# Minibinder variants against an Asteraceae glutathione transferase

The target was a glutathione transferase from Asteraceae.

Target sequence: MPNDAYEKAQARFWVKFIAEKCHRAIFKVISSHGEEQAVAEAHEQLQFLENELNVRGNKFFGGDNIGLVDICAGYTVFWAGAAEEAIGTEVVVTKDKFPKIREWCDNCINCQVVKDGLPPRESLVAYYKGWFGKP

Starting binder: MSEKEKYEKKFEKFFKKEFKQMEKEAEDLLDDDEDGEEVKEIIESLKELEKKNEKASKIIMEELLYELHIKLAVLRLKKEEEKEKQ

Folding the sequences together gives this model.
Amino acid sequence: MPNDAYEKAQARFWVKFIAEKCHRAIFKVISSHGEEQAVAEAHEQLQFLENELNVRGNKFFGGDNIGLVDICAGYTVFWAGAAEEAIGTEVVVTKDKFPKIREWCDNCINCQVVKDGLPPRESLVAYYKGWFGKP
Amino acid sequence: MSEKEKYEKKFEKFFKKEFKQMEKEAEDLLDDDEDGEEVKEIIESLKELEKKNEKASKIIMEELLYELHIKLAVLRLKKEEEKEKQ
Repeated sequence: MPNDAYEKAQARFWVKFIAEKCHRAIFKVISSHGEEQAVAEAHEQLQFLENELNVRGNKFFGGDNIGLVDICAGYTVFWAGAAEEAIGTEVVVTKDKFPKIREWCDNCINCQVVKDGLPPRESLVAYYKGWFGKP
Repeated sequence: MSEKEKYEKKFEKFFKKEFKQMEKEAEDLLDDDEDGEEVKEIIESLKELEKKNEKASKIIMEELLYELHIKLAVLRLKKEEEKEKQ
């Protein structure tokens, strides 16, 4: 957890941004099967996060240790990945557009505090196939 | 049985298992702070939506289940940090 008021405020802001802006924008892309406008909107939100990660330059958002923002990001990208697999495309959090987010989230989901709570990926993919996949 | 019906049944099994497990974990992790109250509210909302068993409710249930996973991970981290301070 952040140790000072500024870092606490930053963490609260970015957790809210990821959960409300990024996650919802990604969900709109998935539910629309990659509609061009939805993809553009999701990429705009993700670009703010990518820029912040570049400025900070740390392994985790606040430094060397996993914290609140990292946990939120890890789950968000894990959910997004399962949904993208279900619709047969990787159009949102792509490695060539968002390399920092990808590397960061991979680091986050390998931390035990995140890993312990991840649902079985295959089950989540099957769920999204029932919603958005082909017959 | 259609492919859609097969996936919906798999989701019902997945949701029941995950939610029951998360309720148990929440009992062990809850405290009186703001994060604990948010977890309680999400659990109550999921219980109400499960009773309704409507298709539109399942979209909201997925959103709340996703949020619950994040909040529980936050509580796990807080517990680990508290142990290290002692």

All structures here were modelled, so every effect on binding is a prediction rather than a measurement.

## 1. Arg76 to Val

The Arg76 to Val variant, modelled with the target, appeared to bind more weakly than the starting design, which remained the parent sequence. In the binder's third helix, Arg76 had hydrogen-bonded to target Tyr75 and to the backbone of target Val113, while also resting against Val113. The variant could not be placed reliably on the target. A short valine side chain can form neither bond, which may explain the loss.

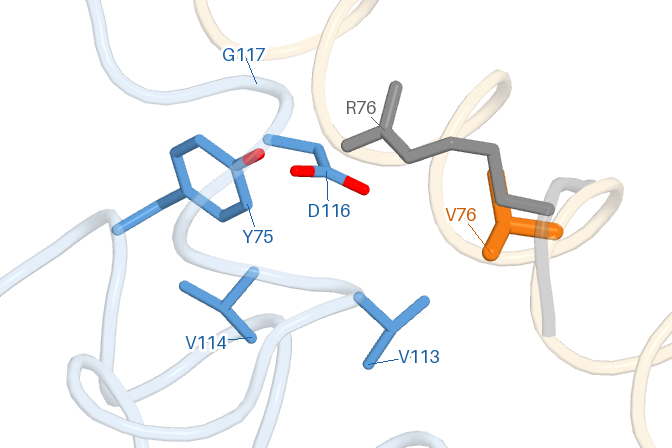
Arg76 to Val, overlaid on the parent's pose, with the old side chain gray, the new one orange and target residues, including Tyr75 and Val113, blue. Each close-up shows one of several predicted models, with close polar atoms joined by dashes; the discussion ignores those that don't recur across predictions.

## 2. Ile70 to Leu

For the Ile70 to Leu variant, binding was expected to be weaker than that of the parent sequence. Ile70, also in the third helix, had sat against target Cys72 and Tyr75, and no dependable binding arrangement emerged with leucine. Since the two side chains are equal in size and similarly hydrophobic, the position of the branch probably mattered. Isoleucine was kept.

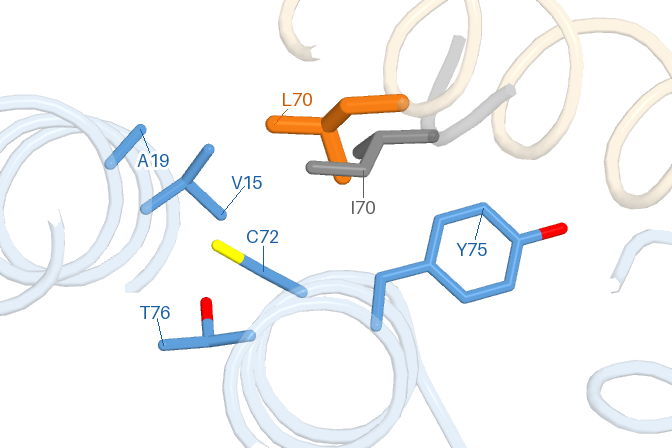
Ile70 to Leu, with target Cys72, Tyr75 and Thr76.

## 3. His69 to Gln

With His69 to Gln, the binder was predicted to bind more tightly. Histidine had lain against target Tyr75 and Trp79. Glutamine kept both contacts and added hydrogen bonds to Trp79 and the backbone of target Gly117, while binder Phe14 gained contact with target Tyr127. The flexible amide, which can both donate and accept hydrogen bonds, plausibly reached partners that the ring could not. This variant became the parent sequence.

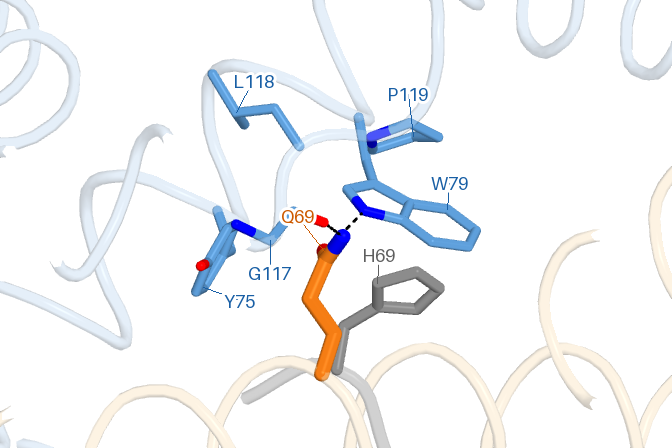
His69 to Gln, with target Tyr75, Trp79 and Gly117.

## 4. Tyr7 to Phe and Glu80 to Val

Tyr7 to Phe and Glu80 to Val, applied together, yielded a tighter predicted binder. In the first helix, either ring at position 7 lay against target Gly130 and Trp131. In the third, position 80 only grazed target Val113 before and after. Binder Tyr66 gained a hydrogen bond to the backbone of target Thr76. Both replacements removed polar groups, but their unchanged contacts did not explain the gain, and neither could be credited alone. Both were carried forward.

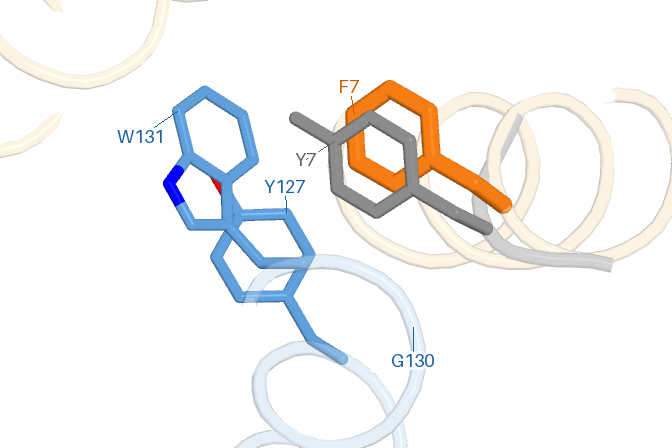
Tyr7 to Phe, with target Tyr127, Gly130 and Trp131.

## 5. Ile59 to Pro

Under Ile59 to Pro, modelled binding was essentially unaffected. Either residue at this third-helix position touched target Trp131. Proline usually strains a helix, but its nonpolar ring apparently served well enough for this contact. With nothing gained, the parent sequence kept Ile59.

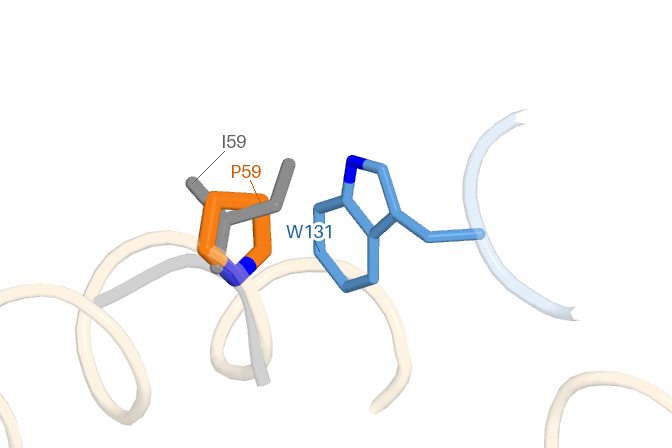
Ile59 to Pro, with target Trp131.

## 6. Lys58 to Arg and Glu62 to Gly

Predicted affinity for the variant with Lys58 to Arg and Glu62 to Gly stayed about the same. Lys58 had brushed target Trp131, whereas arginine found no lasting partner. Glu62 had lain against target Trp79 and Tyr127 and hydrogen-bonded to target Tyr127 and Tyr128; glycine hardly reached this patch.

Binder Tyr66 also lost its contact with target Tyr75 and its bond to the target Thr76 backbone. A new hydrogen bond from binder Glu63 to target His23 may have offset these losses. Neither replacement was kept.

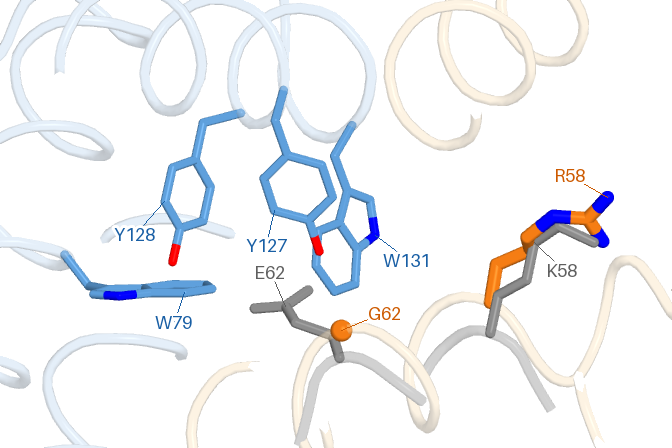
Lys58 to Arg and Glu62 to Gly, with target Trp79, Tyr127, Tyr128 and Trp131.

## 7. Phe14 to Tyr and Arg76 to Glu

The variant with Phe14 to Tyr and Arg76 to Glu seemed a far weaker binder when modelled. Phe14, in the first helix, had nestled among target Trp79, Pro119, Ser123, Leu124 and Tyr127. Arg76 had hydrogen-bonded to target Tyr75 and Val113 and lain against target Asp116. No trustworthy complex was obtained for the variant. Glutamate might have repelled Asp116, and the added hydroxyl might have suited the largely nonpolar patch poorly, but the effects could not be separated. Both replacements were dropped.

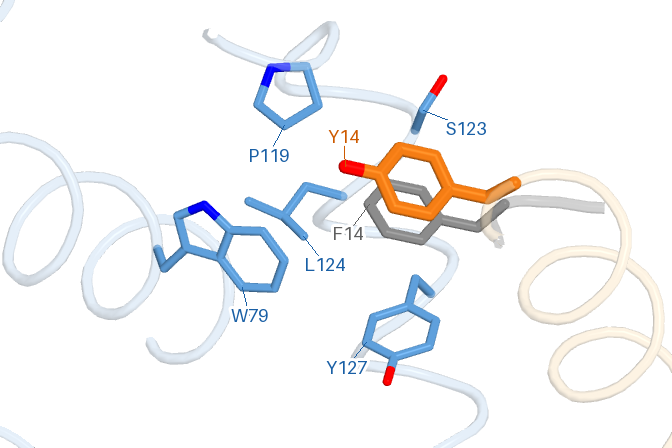
Phe14 to Tyr, overlaid on the parent's pose, with target Trp79, Pro119, Leu124 and Tyr127.

## 8. Phe7 to Trp

For the Phe7 to Trp variant, expected binding was on par with that of the parent sequence. Tryptophan met the same target residues, Gly130 and Trp131, while binder Ile59 lost its contact with Trp131. The site seemed to accept a larger aromatic ring without benefiting from it, and Phe7 stayed.

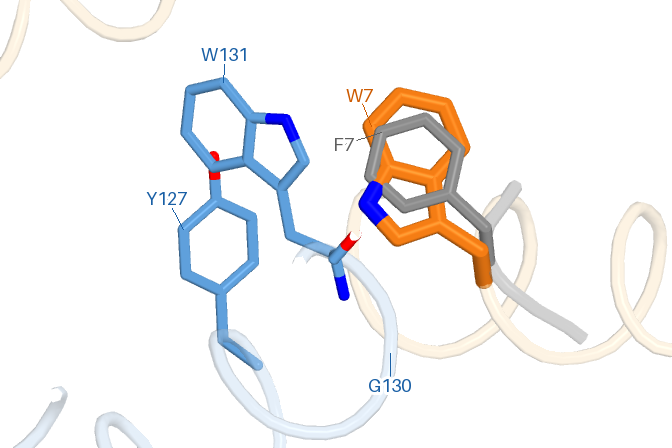
Phe7 to Trp, with target Tyr127, Gly130 and Trp131.

## 9. Phe14 to Met

With Phe14 to Met, the binder was expected to bind much less tightly. Methionine still touched target Tyr127 but gave up target Trp79, Pro119, Ser123 and Leu124. Hydrophobic character alone was apparently insufficient: a slim, flexible chain did not span the patch as the broad phenyl ring had. The parent sequence was retained.

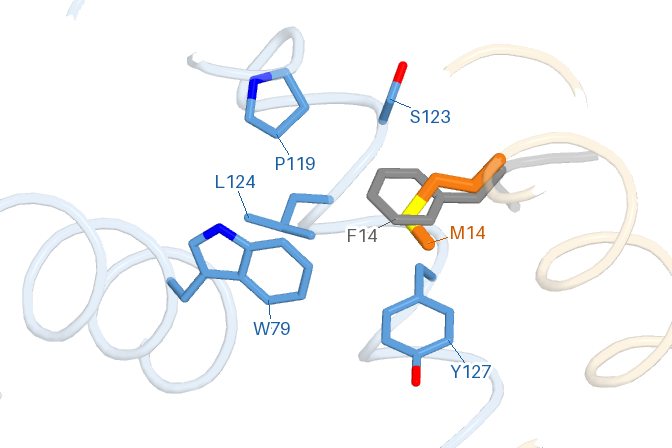
Phe14 to Met, with target Trp79, Pro119, Ser123, Leu124 and Tyr127.

## 10. Phe14 to Tyr and Ile59 to Leu

Phe14 to Tyr, combined with Ile59 to Leu, yielded a looser predicted binder. Tyrosine held on to target Ser123, Leu124 and Tyr127 but lost Trp79 and Pro119. Leu59 kept target Trp131 and also reached target Phe27. Elsewhere, binder Glu18 left target Pro119, binder Glu62 shifted its packing from target Trp79 to Tyr128, and binder Tyr66 lost its bond to the target Thr76 backbone.

The hydroxyl may have displaced the ring, although tyrosine was never tested alone. Neither replacement was carried forward.

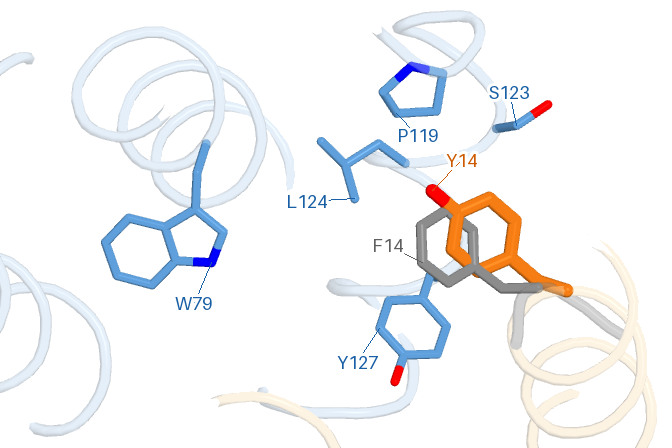
Phe14 to Tyr, with target Trp79, Pro119, Ser123, Leu124 and Tyr127.

## 11. Phe14 to Val

Under Phe14 to Val, computed binding was far worse. Of the phenyl ring's target partners, valine retained only Ser123. Binder Phe7 lost target Trp131, and the hydrogen bonds from binder Glu62 to target Tyr127 and from binder Tyr66 to the target Thr76 backbone disappeared. New contacts of Glu62 with target Trp131 and of Tyr66 with target Ala19 did not compensate. Valine was probably too short to fill the site, and it was not kept.

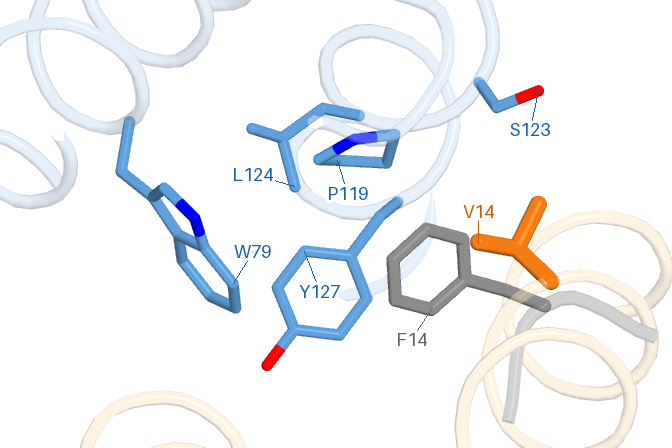
Phe14 to Val, with target Trp79, Pro119, Ser123 and Tyr127.

## 12. Phe14 to Trp and Ala73 to Met

Predicted affinity for the variant with Phe14 to Trp and Ala73 to Met fell sharply. Tryptophan lost the phenylalanine's contacts and merely skimmed target Ala126. Methionine kept alanine's contacts with target Ile71 and Tyr75 and extended to target Gly117 and Leu118.

Binder Phe7 traded target Trp131 for Lys129, binder Lys58 settled against Trp131, and binder Glu18 left target Pro119. Binder Glu62 lost target Trp79 and bonded to target His23. The bulky indole may not have fitted the site, though the larger residue at position 73 could also have shifted the binder. The parent sequence stood.

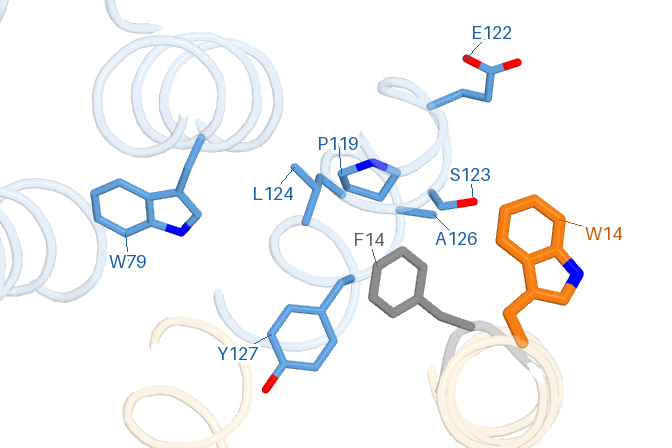
Phe14 to Trp, with target Trp79, Pro119, Ala126 and Tyr127.

## 13. Glu62 to Ala

The Glu62 to Ala variant, modelled in the complex, appeared to be a much weaker binder. Alanine still touched target Tyr127 but lost the contact with target Trp79 and the hydrogen bonds to target Tyr127 and Tyr128. Binder Phe7 left target Trp131, and binder Tyr66 lost its bond to the target Thr76 backbone. In return, the backbone of binder Lys58 bonded to Tyr127, and binder Val74 met target Leu68.

Losing the carboxylate's bonds probably contributed, but glycine had been tolerated here alongside Arg58 in variant 6. The bond from binder Glu63 to target His23 in that variant might account for the difference. Glu62 was retained.

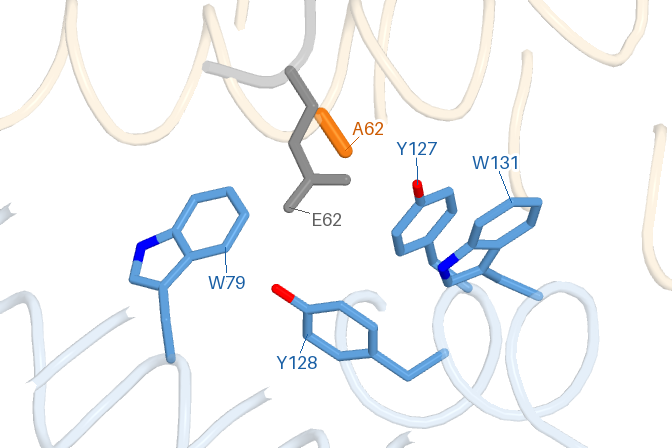
Glu62 to Ala, with target Trp79, Tyr127 and Tyr128.

## 14. Phe11 to Leu and Glu18 to Lys

For the variant with Phe11 to Leu and Glu18 to Lys, binding was expected to be far weaker than that of the parent sequence. These first-helix residues had rested on target Tyr127 and Pro119, respectively, and the variant's placement was too uncertain to assign contacts. Removing an aromatic pairing, reversing a charge or both could have been responsible. Neither replacement was kept.

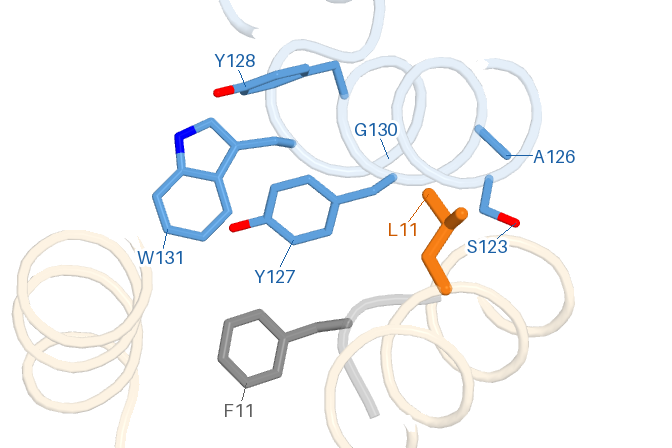
Phe11 to Leu, overlaid on the parent's pose, with target Tyr127 and Trp131.

## 15. Ile70 to Leu and Ala73 to Ile

With Ile70 to Leu and Ala73 to Ile, the binder was predicted to bind far less tightly. Ile70 had contacted target Cys72 and Tyr75, and Ala73 had lain against target Ile71 and Tyr75. The variant gave no reliable bound structure. Leu70 had already been unfavorable alone, and a branched residue one helical turn away may have added crowding. The parent sequence was unchanged.

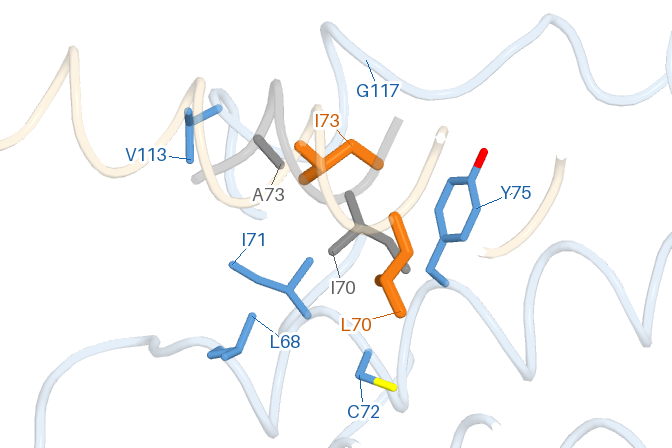
Ile70 to Leu and Ala73 to Ile, with target Ile71, Cys72 and Tyr75.

## 16. Phe11 to Tyr and Gln69 to Met

Phe11 to Tyr and Gln69 to Met together yielded a much looser binder in the prediction. Tyrosine preserved the contact with target Tyr127. Methionine lay against target Tyr75 and Trp79 but lacked glutamine's hydrogen bonds to Trp79 and the target Gly117 backbone. Binder Phe14 lost Trp79, binder Glu18 lost target Pro119, and binder Tyr66 lost its bond to the target Thr76 backbone. Variant 3 suggested the missing amide as the likelier cause, though Tyr11 could not be ruled out. Both replacements were discarded.

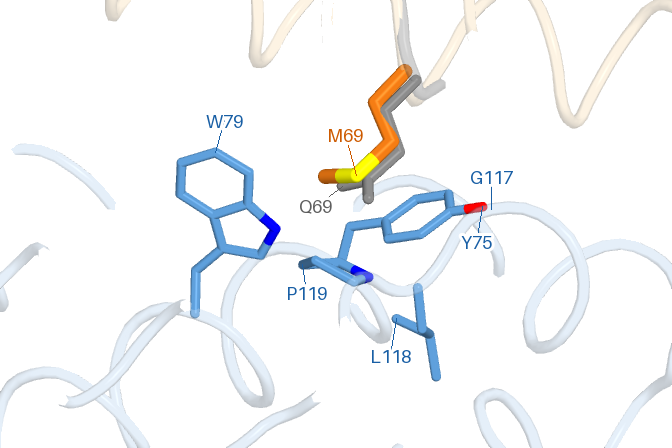
Gln69 to Met, with target Tyr75, Trp79 and Gly117.

## 17. Phe14 to Glu and Ile70 to Gly

Under Phe14 to Glu and Ile70 to Gly, predicted binding was much worse. No credible placement on the target emerged. One replacement put a charge where a ring had met target Trp79, Pro119 and their neighbors. The other removed the side chain that had touched target Cys72 and Tyr75, and may have loosened the helix. Either could have been costly, and neither was kept.

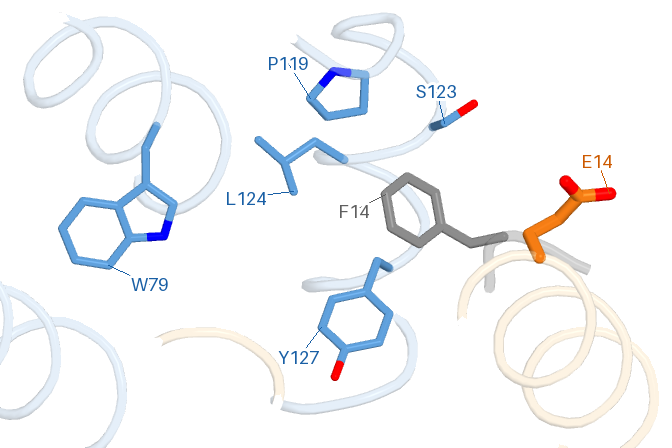
Phe14 to Glu, with target Trp79, Pro119, Leu124 and Tyr127.

## 18. Tyr66 to Arg

Predicted affinity for the Tyr66 to Arg variant went up. Tyrosine had contacted target Tyr75, Thr76 and Trp79 and hydrogen-bonded to the side chain and backbone of Thr76. Arginine instead lay against target His23 and Trp79. Binder Lys58, Glu62 and Ile70 gained packing with target Trp131, Tyr128 and Ile71, respectively, while binder Gln69 stopped packing against Trp79 but kept its hydrogen bond.

Arginine's flat, positively charged end can interact favorably with aromatic rings, and the helix may also have seated better along its length. This variant became the parent sequence.

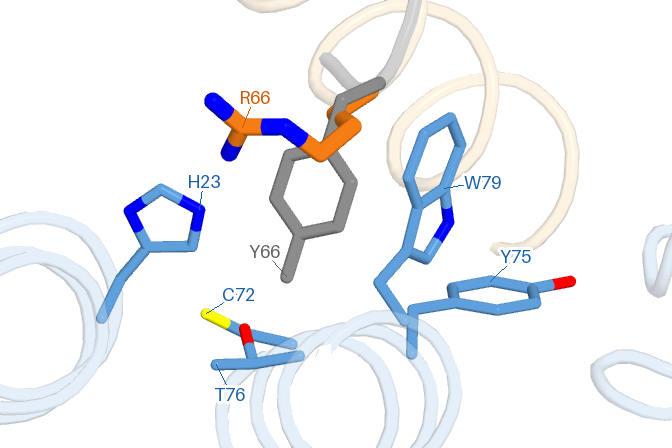
Tyr66 to Arg, with target His23, Tyr75, Thr76 and Trp79.

## 19. Ile59 to Phe

The Ile59 to Phe variant, modelled with the target, seemed about equal to the parent sequence as a binder. Phenylalanine touched target Trp131 just as isoleucine had. Together with the proline result, this suggested a site that tolerated varied nonpolar shapes. Ile59 was kept.

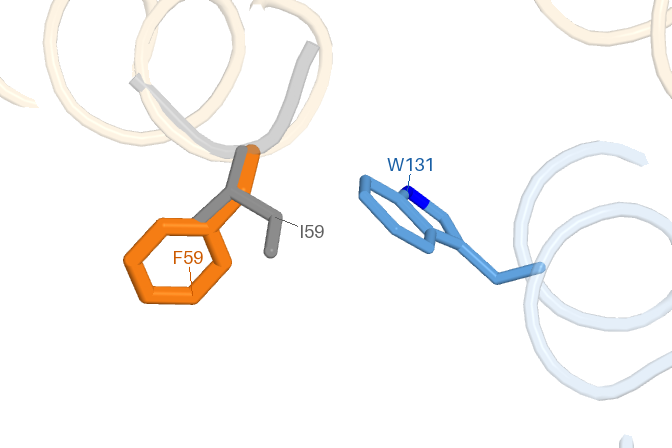
Ile59 to Phe, with target Trp131.

## Final design and what the predictions favored

The best design was variant 18, which carried Tyr7 to Phe, Tyr66 to Arg, His69 to Gln and Glu80 to Val. It was predicted to bind far better than the starting design, and its interface was modelled with confidence.

Final binder: MSEKEKFEKKFEKFFKKEFKQMEKEAEDLLDDDEDGEEVKEIIESLKELEKKNEKASKIIMEELLRELQIKLAVLRLKKVEEKEKQ

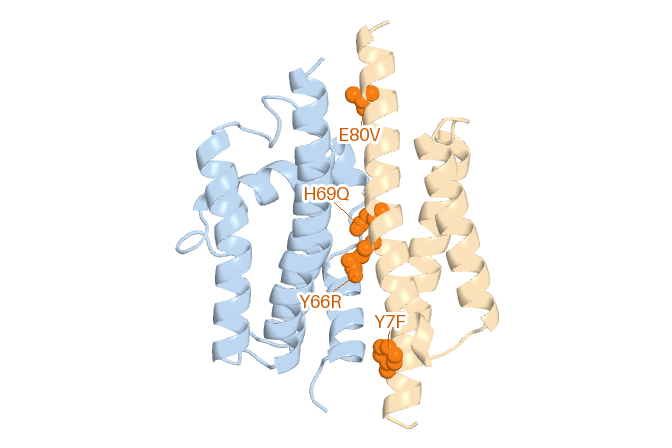
The final complex, with the target pale blue, the binder pale orange and the side chains that differ from the start as orange spheres.

On the binder's first helix, the predictions favored aromatic residues at positions 7, 11 and 14, facing the target stretch from Pro119 to Trp131. Phe14, which also reached target Trp79, appeared especially demanding. Methionine and valine each caused large predicted losses, and every paired variant containing tyrosine, tryptophan or glutamate there also fared worse. Position 7 accepted either phenylalanine or tryptophan.

On the third helix, the predictions favored polar side chains that both packed against the target's aromatic rings and offered charge or hydrogen bonds. Arg66 lay against target His23 and Trp79, Gln69 bridged target Trp79 and the Gly117 backbone, and Glu62 bonded to target Tyr127 and Tyr128. Farther along, Arg76 linked target Tyr75 and the Val113 backbone. Isoleucine was preferred to leucine at position 70, beside target Ile71 and Cys72, whereas position 59 tolerated several nonpolar residues.

The predictions argued against replacing Phe14 or Ile70, shortening Arg76 to valine, or cutting Glu62 to alanine, although glycine at 62 was tolerated with Arg58. On the less certain evidence of paired replacements, they also disfavored removing the amide at 69, enlarging Ala73, and combining Leu11 with Lys18.